Interviewer: A histidine sits amid the largely helical site on our target, a nucleotidyltransferase domain-containing protein from Bacillales. The binder is a nanobody, numbered sequentially along its chain.

The target is: MITLLRGSVNNLKKENVLYSNLDFYLFGSLLYTNSPNDIDLIIVYNKDKISIQDILLLRKHLYCSFFNEFKITLDITLLTKQEEKSLNFIQTEKAISLL

The starting binder is: QVQLVESGGGLVQAGGSLRLSCAASGNALLGGAVGWYRQTPGSQRELVATINFNIFTYAGNTNYVDSVKGRFTISGDNAKNTVYLQMSSLKPEDTAVYYCNLQTPGDNPGYYDDYWGQGTQVTVSS

Predicted starting complex, target first:
Amino acid sequence: MITLLRGSVNNLKKENVLYSNLDFYLFGSLLYTNSPNDIDLIIVYNKDKISIQDILLLRKHLYCSFFNEFKITLDITLLTKQEEKSLNFIQTEKAISLL
Amino acid sequence: QVQLVESGGGLVQAGGSLRLSCAASGNALLGGAVGWYRQTPGSQRELVATINFNIFTYAGNTNYVDSVKGRFTISGDNAKNTVYLQMSSLKPEDTAVYYCNLQTPGDNPGYYDDYWGQGTQVTVSS
């Protein structure tokens, strides 16, 4: 599952200039089990590079496409770069980068 | 609201070629599927070709009806948010109005929103 997500994120960023500045991270039970019920994804975005409307649309498409394909819930947390700097969520959750 | 604009139709002699374009507004192709359909007067719309833009599956997900296999090619250009139908070795029986259809993820999981273009006429003369 992690290898598939990393490949998908890399292709998404490569094929879409709008998404090229997004940072993707995984945390939660997927890091410790092969059969999670939910997958916890973090997207860190720069609000100067992508609108809130566009990032919300991406979240919907990722969530729905993943559920339609795998029947697994993709729980997506959106953070601006400034919010992540203030919250330090990635380090606190021991999240790993998908790049 | 997603808008679809078809173009590229016209009159062509048998054996000729045309390329149809379907331009989608916004970033609407992501995670969706596009189909080309055609319709003659007095008949139902029939599927011609499909392309799937699933974010998590990279298997080339193109499909064709048997009558166009080897003659028609569906392709996408994500940068232009556009899908193409390259039609070659055209026959008089390919004469129809061609419609672009987009199915894109809806608000609820398991559901898709469905959008249609207004159609473009293709006429293949003997």

How do they meet?

Designer: That histidine, His61, touches all three binder loops, through Leu30 in CDR1, Ile55 in CDR2 and Pro105 in CDR3. The binder's Phe56 nestles among the target's Leu5, Ser8, Leu62, Ser65, Phe66 and Phe70. These structures, like every effect on binding, come from calculation rather than experiment.

Interviewer: The first round combines Y58K, T104R and G106Y. What happens?

Designer: It is a poorer predicted binder, so the start remains the baseline. Tyr58 in CDR2 originally hydrogen-bonds to the target's Ser8 backbone and rests on Asn11, while the two CDR3 residues only graze the target. The variant has no reliable pose, leaving the cause unclear.

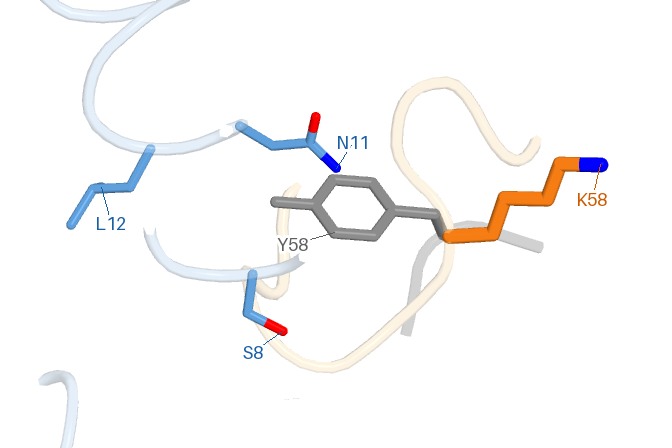
Y58K near target Ser8, Asn11 and Leu12, with the old side chain gray, the new one orange and target residues blue. Dashes in these pictures mark polar contacts in a single prediction; the text goes by what most predictions agree on, which may be fewer bonds.

Interviewer: What about G110R, in CDR3?

Designer: The calculation favors it, and it becomes the baseline. Gly110's backbone hydrogen bond to the target's Asn68 disappears, and arginine finds no steady partner. The binder also loses Asp107's salt bridge to Lys60, Pro109's contact with Phe67 and Tyr112's bond to Asn68, while Pro105 gains packing on Lys60. The loop may settle differently, but these contacts hardly explain the gain.

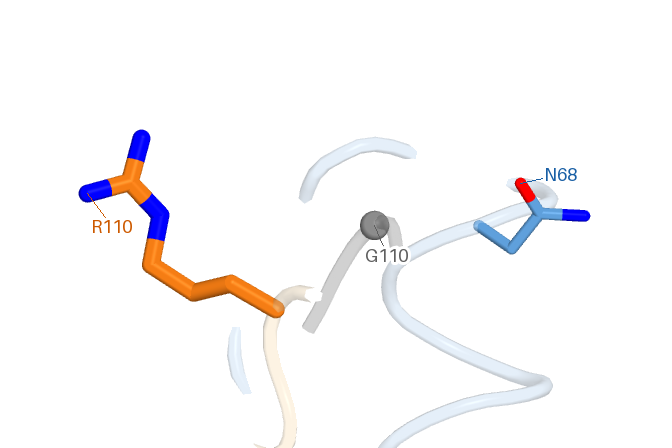
G110R with target Asn68.

Interviewer: And L30A with I55L?

Designer: The pair is predicted to bind far more weakly and is dropped. In the baseline, Leu30 lies against the target's Leu12 and Tyr19, and Ile55 against His61, Leu62 and Ser65. Shrinking one and reshaping the other could loosen that fit, though no trustworthy pose emerges.

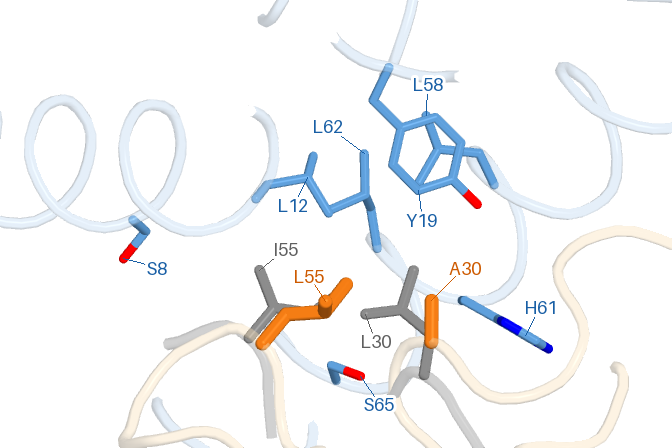
I55L and L30A near target Leu12, Tyr19, His61 and Leu62.

Interviewer: How do L30R, T104D and P109D fare?

Designer: They are strongly disfavored by the calculation, so the baseline holds. Charges replace Leu30, Thr104 near the target's His61, and Pro109 on its Tyr63. Charged groups are costly to bury, but the pose is too uncertain to show whether that happens.

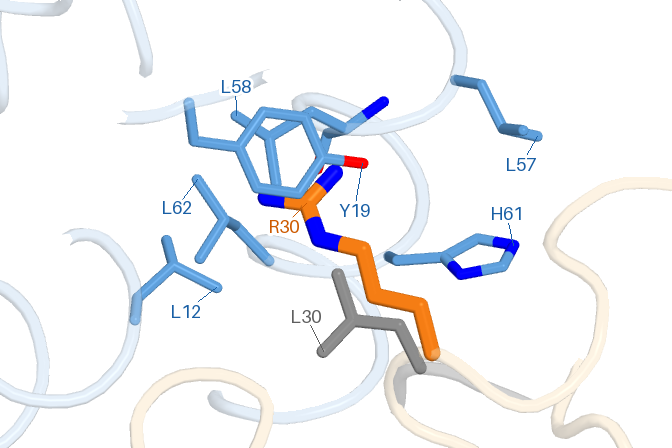
L30R laid onto the earlier pose, near target Leu12, Tyr19 and His61.

Interviewer: Next come A28Q, I55V and F56L.

Designer: That is a much poorer predicted binder, without a dependable pose, and it is set aside. Ala28 only brushes the target's His61, but both CDR2 changes shrink well-packed side chains. Leucine may underfill Phe56's hydrophobic pocket, although that change is not isolated.

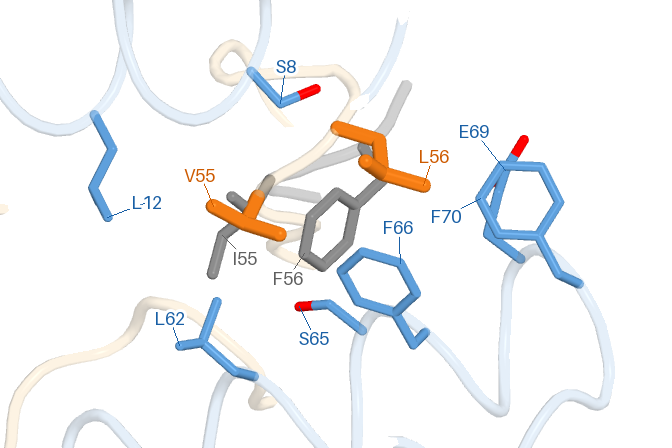
F56L and I55V near target Leu62, Ser65, Phe66 and Phe70.

Interviewer: What of A28S, N52S and Y58G?

Designer: The calculation heavily disfavors them, and the baseline stays. Ala28 is marginal, and neither Asn52 nor Tyr58 holds a steady contact in this baseline, so lost contacts offer little explanation. The variant cannot be placed reliably; perhaps glycine makes CDR2 too flexible.

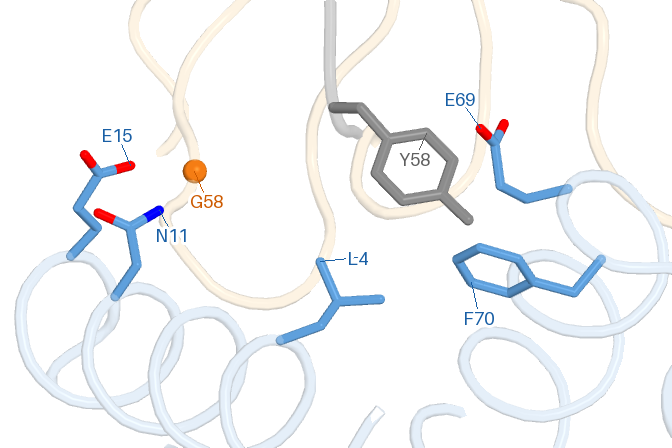
Y58G laid onto the earlier pose, near target Leu4 and Asn11.

Interviewer: And G32S with T57S?

Designer: This is a better predicted binder and our new baseline. Neither position had a steady contact; now Ser32 in CDR1 grazes the target's His61, and Ser57 in CDR2 its Glu69. Small polar groups plausibly suit these edges, though such light touches explain little.

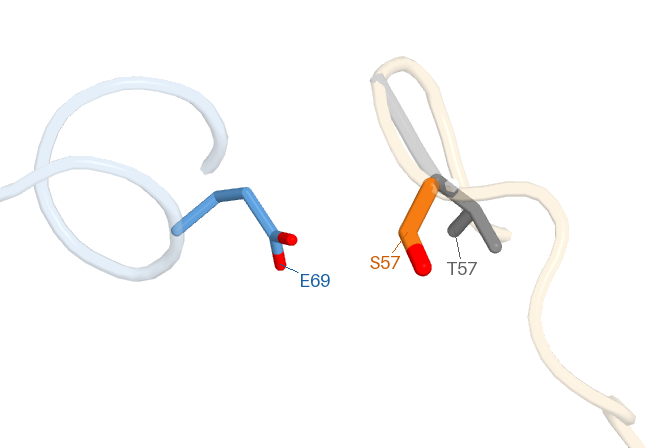
T57S with target Glu69.

Interviewer: What does G106T do alone?

Designer: It is predicted to bind much more weakly and is discarded. Gly106 brushes the target's Lys60, and threonine brushes Cys64 too. The binder's Pro109 regains Phe67 and Tyr112 regains Asn68, but Pro105 loses Lys60, partly reversing the shift seen with G110R. CDR3 may need a backbone shape that glycine adopts more easily.

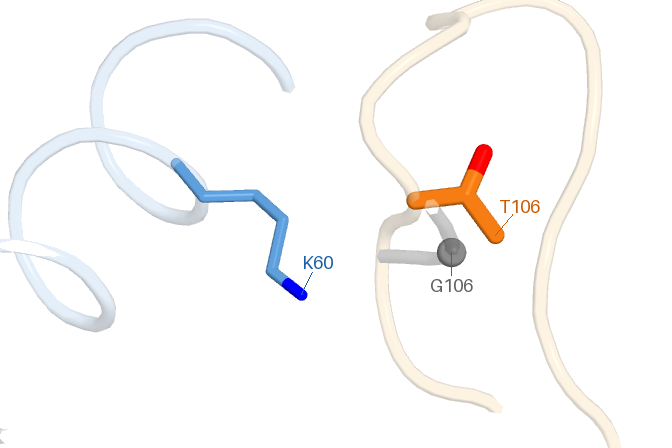
G106T with target Lys60.

Interviewer: And A33G together with G106T?

Designer: It is a far poorer predicted binder, so neither change is kept. Ala33 in CDR1 has no steady target contact, and trimming it fails to rescue the threonine beside Lys60. This time even the pose is uncertain.

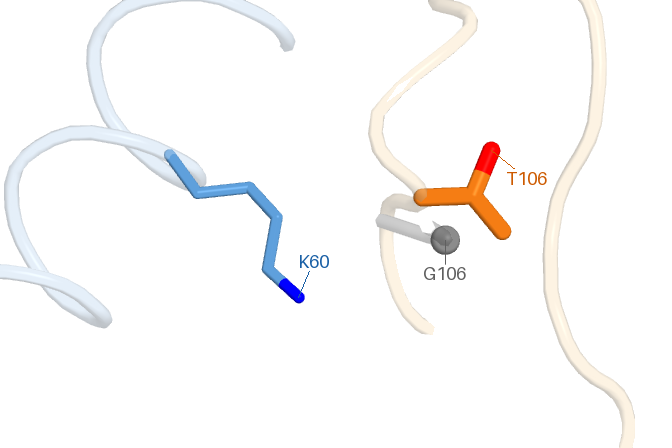
G106T with target Lys60.

Interviewer: What follows from A28V, N52D and N54K?

Designer: The trio is predicted to bind more tightly and is carried forward. Position 28 trades a light touch on the target's Tyr19 for one on Leu57, staying near His61. The binder's Asn27 gains packing on Leu18 and a hydrogen bond to Asp54. The new CDR2 charges make no steady contacts, so a better-seated CDR1 is plausible, but no single change earns the credit.

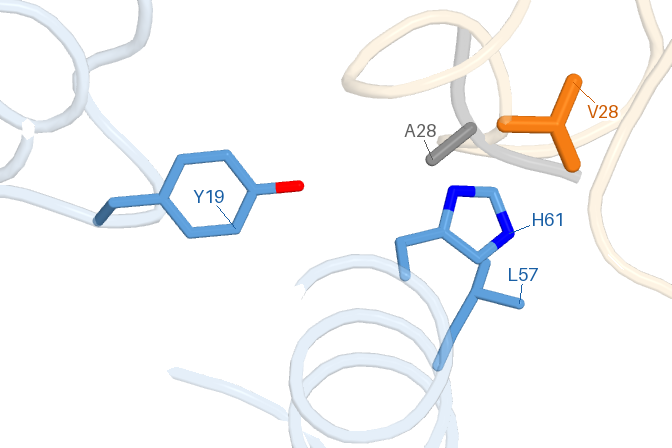
A28V with target Tyr19, Leu57 and His61.

Interviewer: How about N27R, I55V and P109I?

Designer: They are disfavored by the calculation, leaving the baseline intact. Arg27 keeps the target's Leu18 but loses the bond to Asp54, and Val55 loses Leu62. CDR2 gains contacts with Glu69, and Ile109 adds Phe67 to Tyr63. Those additions apparently fail to repay the losses.

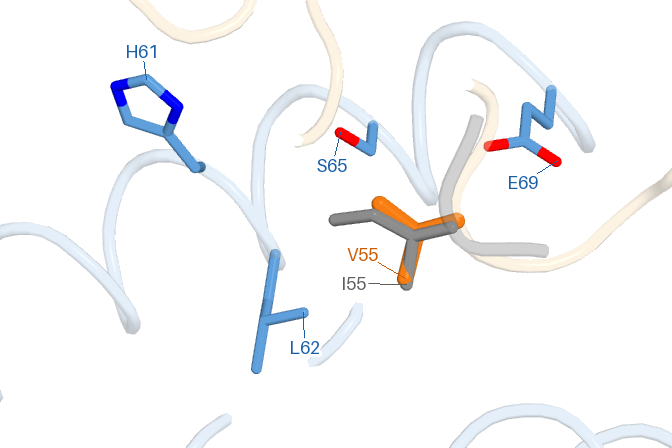
I55V with target His61, Leu62, Ser65 and Glu69.

Interviewer: And V28P, Y58W and G106D?

Designer: This is a poorer predicted binder and is not retained. Pro28 presses more closely on the target's Leu57 and His61, but neighboring Asn27 loses Leu18 and Asp54, perhaps because proline constrains the loop. Trp58 loses tyrosine's faint contacts. Asp106 only skims Lys60 and Cys64, although the binder's Asp107 recovers its salt bridge.

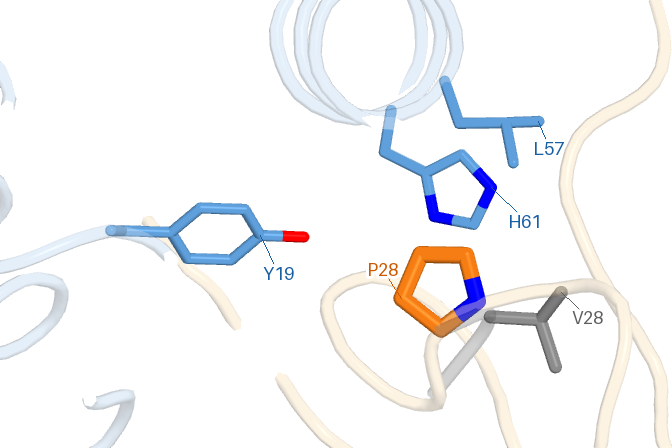
V28P with target Tyr19, Leu57 and His61.

Interviewer: What happens with N27H, G31Q and P105G?

Designer: Predicted binding is far weaker, with no credible pose, so the baseline stands. The changes replace Asn27, the partner of the target's Asp54, enlarge Gly31 beside Ser65, and remove the proline ring lying on Lys60, His61 and Cys64. Any of these could contribute.

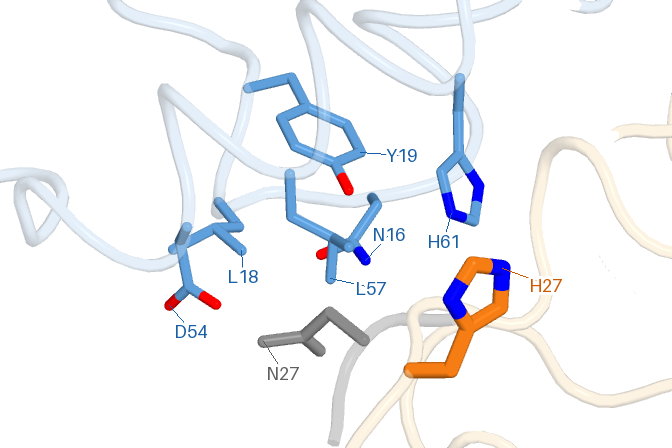
N27H laid onto the earlier pose, near target Leu18 and Asp54.

Interviewer: Then S32G, I55G and N108D?

Designer: The calculation strongly disfavors the set, and it is dropped. Ser32 only grazes the target and Asn108 has no steady contact. Stripping away the side chain that covers the target's Leu62 and Ser65 makes I55G the natural suspect, though no reliable pose confirms it.

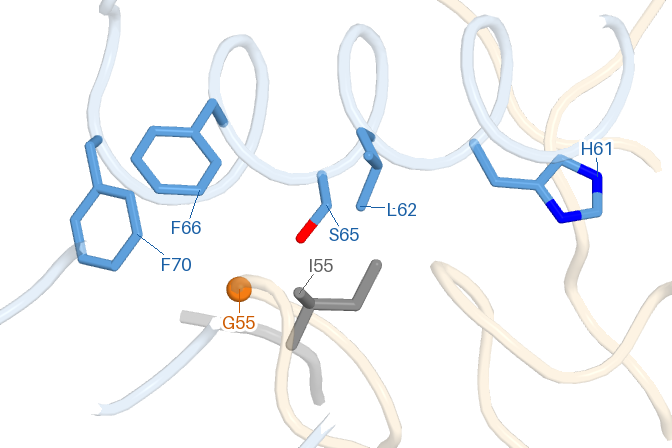
I55G near target His61, Leu62 and Ser65.

Interviewer: And V28I, L30S and Y58F?

Designer: This combination is favored by the calculation and becomes the baseline. Ile28 packs against the target's Leu57, and Phe58 against Leu4, Gly7 and Asn11, which tyrosine at most grazed. Ser30 gives up Leu12 but keeps the backbone hydrogen bond to His61, so leucine is dispensable in this context. In the framework, Asn78 gains Glu15 and Asn16, and Ala79 gains Asn16. Closer nonpolar packing may account for the improvement.

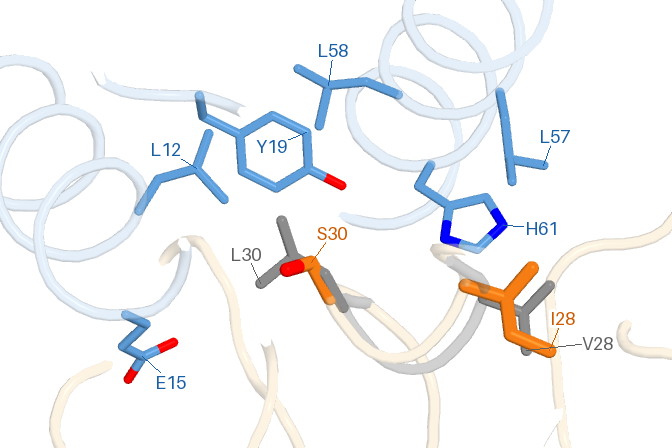
L30S and V28I near target Leu12, Tyr19, Leu57 and His61.

Interviewer: What about I28L with S32Y?

Designer: The pair is predicted to bind far more weakly and is not kept. Both new side chains pack on the target's His61, Leu28 retains Leu57, and CDR2 picks up Glu69. However, the binder's Asn27 loses Leu18 and Asp54. Crowding around the histidine may displace CDR1.

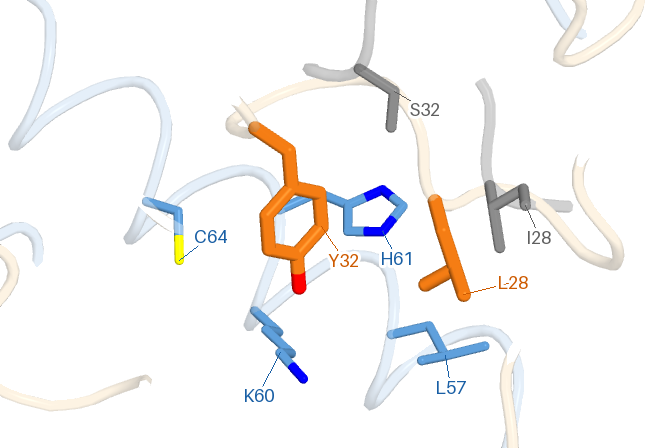
I28L and S32Y with target Leu57, Lys60, His61 and Cys64.

Interviewer: And S32P, F58N and G106P?

Designer: They give a much poorer predicted binder with an unresolved pose, so the baseline is unchanged. Asparagine removes the ring resting on the target's Leu4, Gly7 and Asn11, while prolines constrain loops near His61 and Lys60. Their separate effects are unknown.

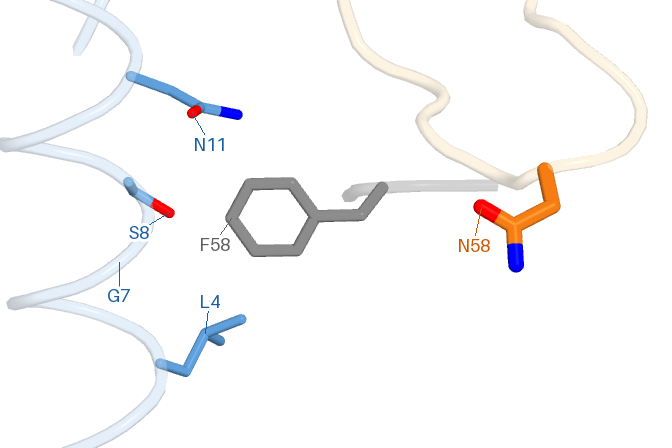
F58N laid onto the earlier pose, near target Leu4, Gly7, Ser8 and Asn11.

Interviewer: Which design comes out best?

Designer: The one carrying A28I, L30S, G32S, N52D, N54K, T57S, Y58F and G110R. It is a far better predicted binder than the start, with a confidently modelled interface.

Its sequence is: QVQLVESGGGLVQAGGSLRLSCAASGNILSGSAVGWYRQTPGSQRELVATIDFKIFSFAGNTNYVDSVKGRFTISGDNAKNTVYLQMSSLKPEDTAVYYCNLQTPGDNPRYYDDYWGQGTQVTVSS

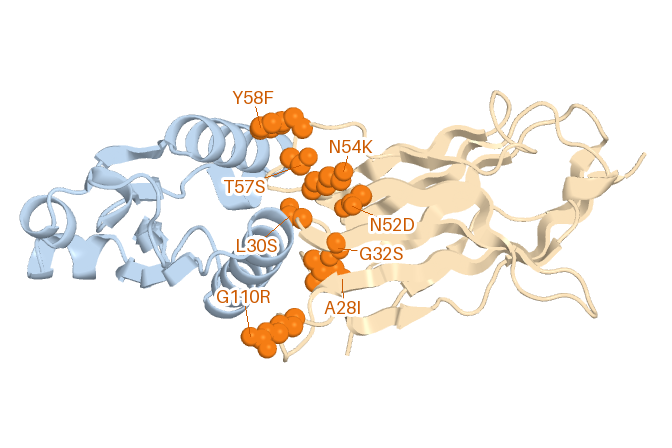
The final complex, with the target pale blue, the binder pale orange and side chains that differ from the start as orange spheres.

Interviewer: So what does this target want?

Designer: The predictions favor a hydrophobic CDR2, with Phe56 in the pocket around the target's Leu62, Phe66 and Phe70, branched Ile55 beside it, and Phe58's ring on Leu4. In CDR1 they favor polar Asn27 bonding to Asp54, nonpolar Ile28 on Leu57, and small serines at 30 and 32 near His61. In CDR3, Pro105's ring covers Lys60, His61 and Cys64, with Arg110 further along the loop. Framework Asn78 and CDR3's Tyr112 add hydrogen bonds to Asn16 and Asn68.

The clearest thing to avoid is threonine in place of Gly106. Designs that shrink Ile55 or Phe56, or dislodge Asn27, are also disfavored, though those lessons rest on combined changes. Extra contacts alone do not guarantee tighter predicted binding.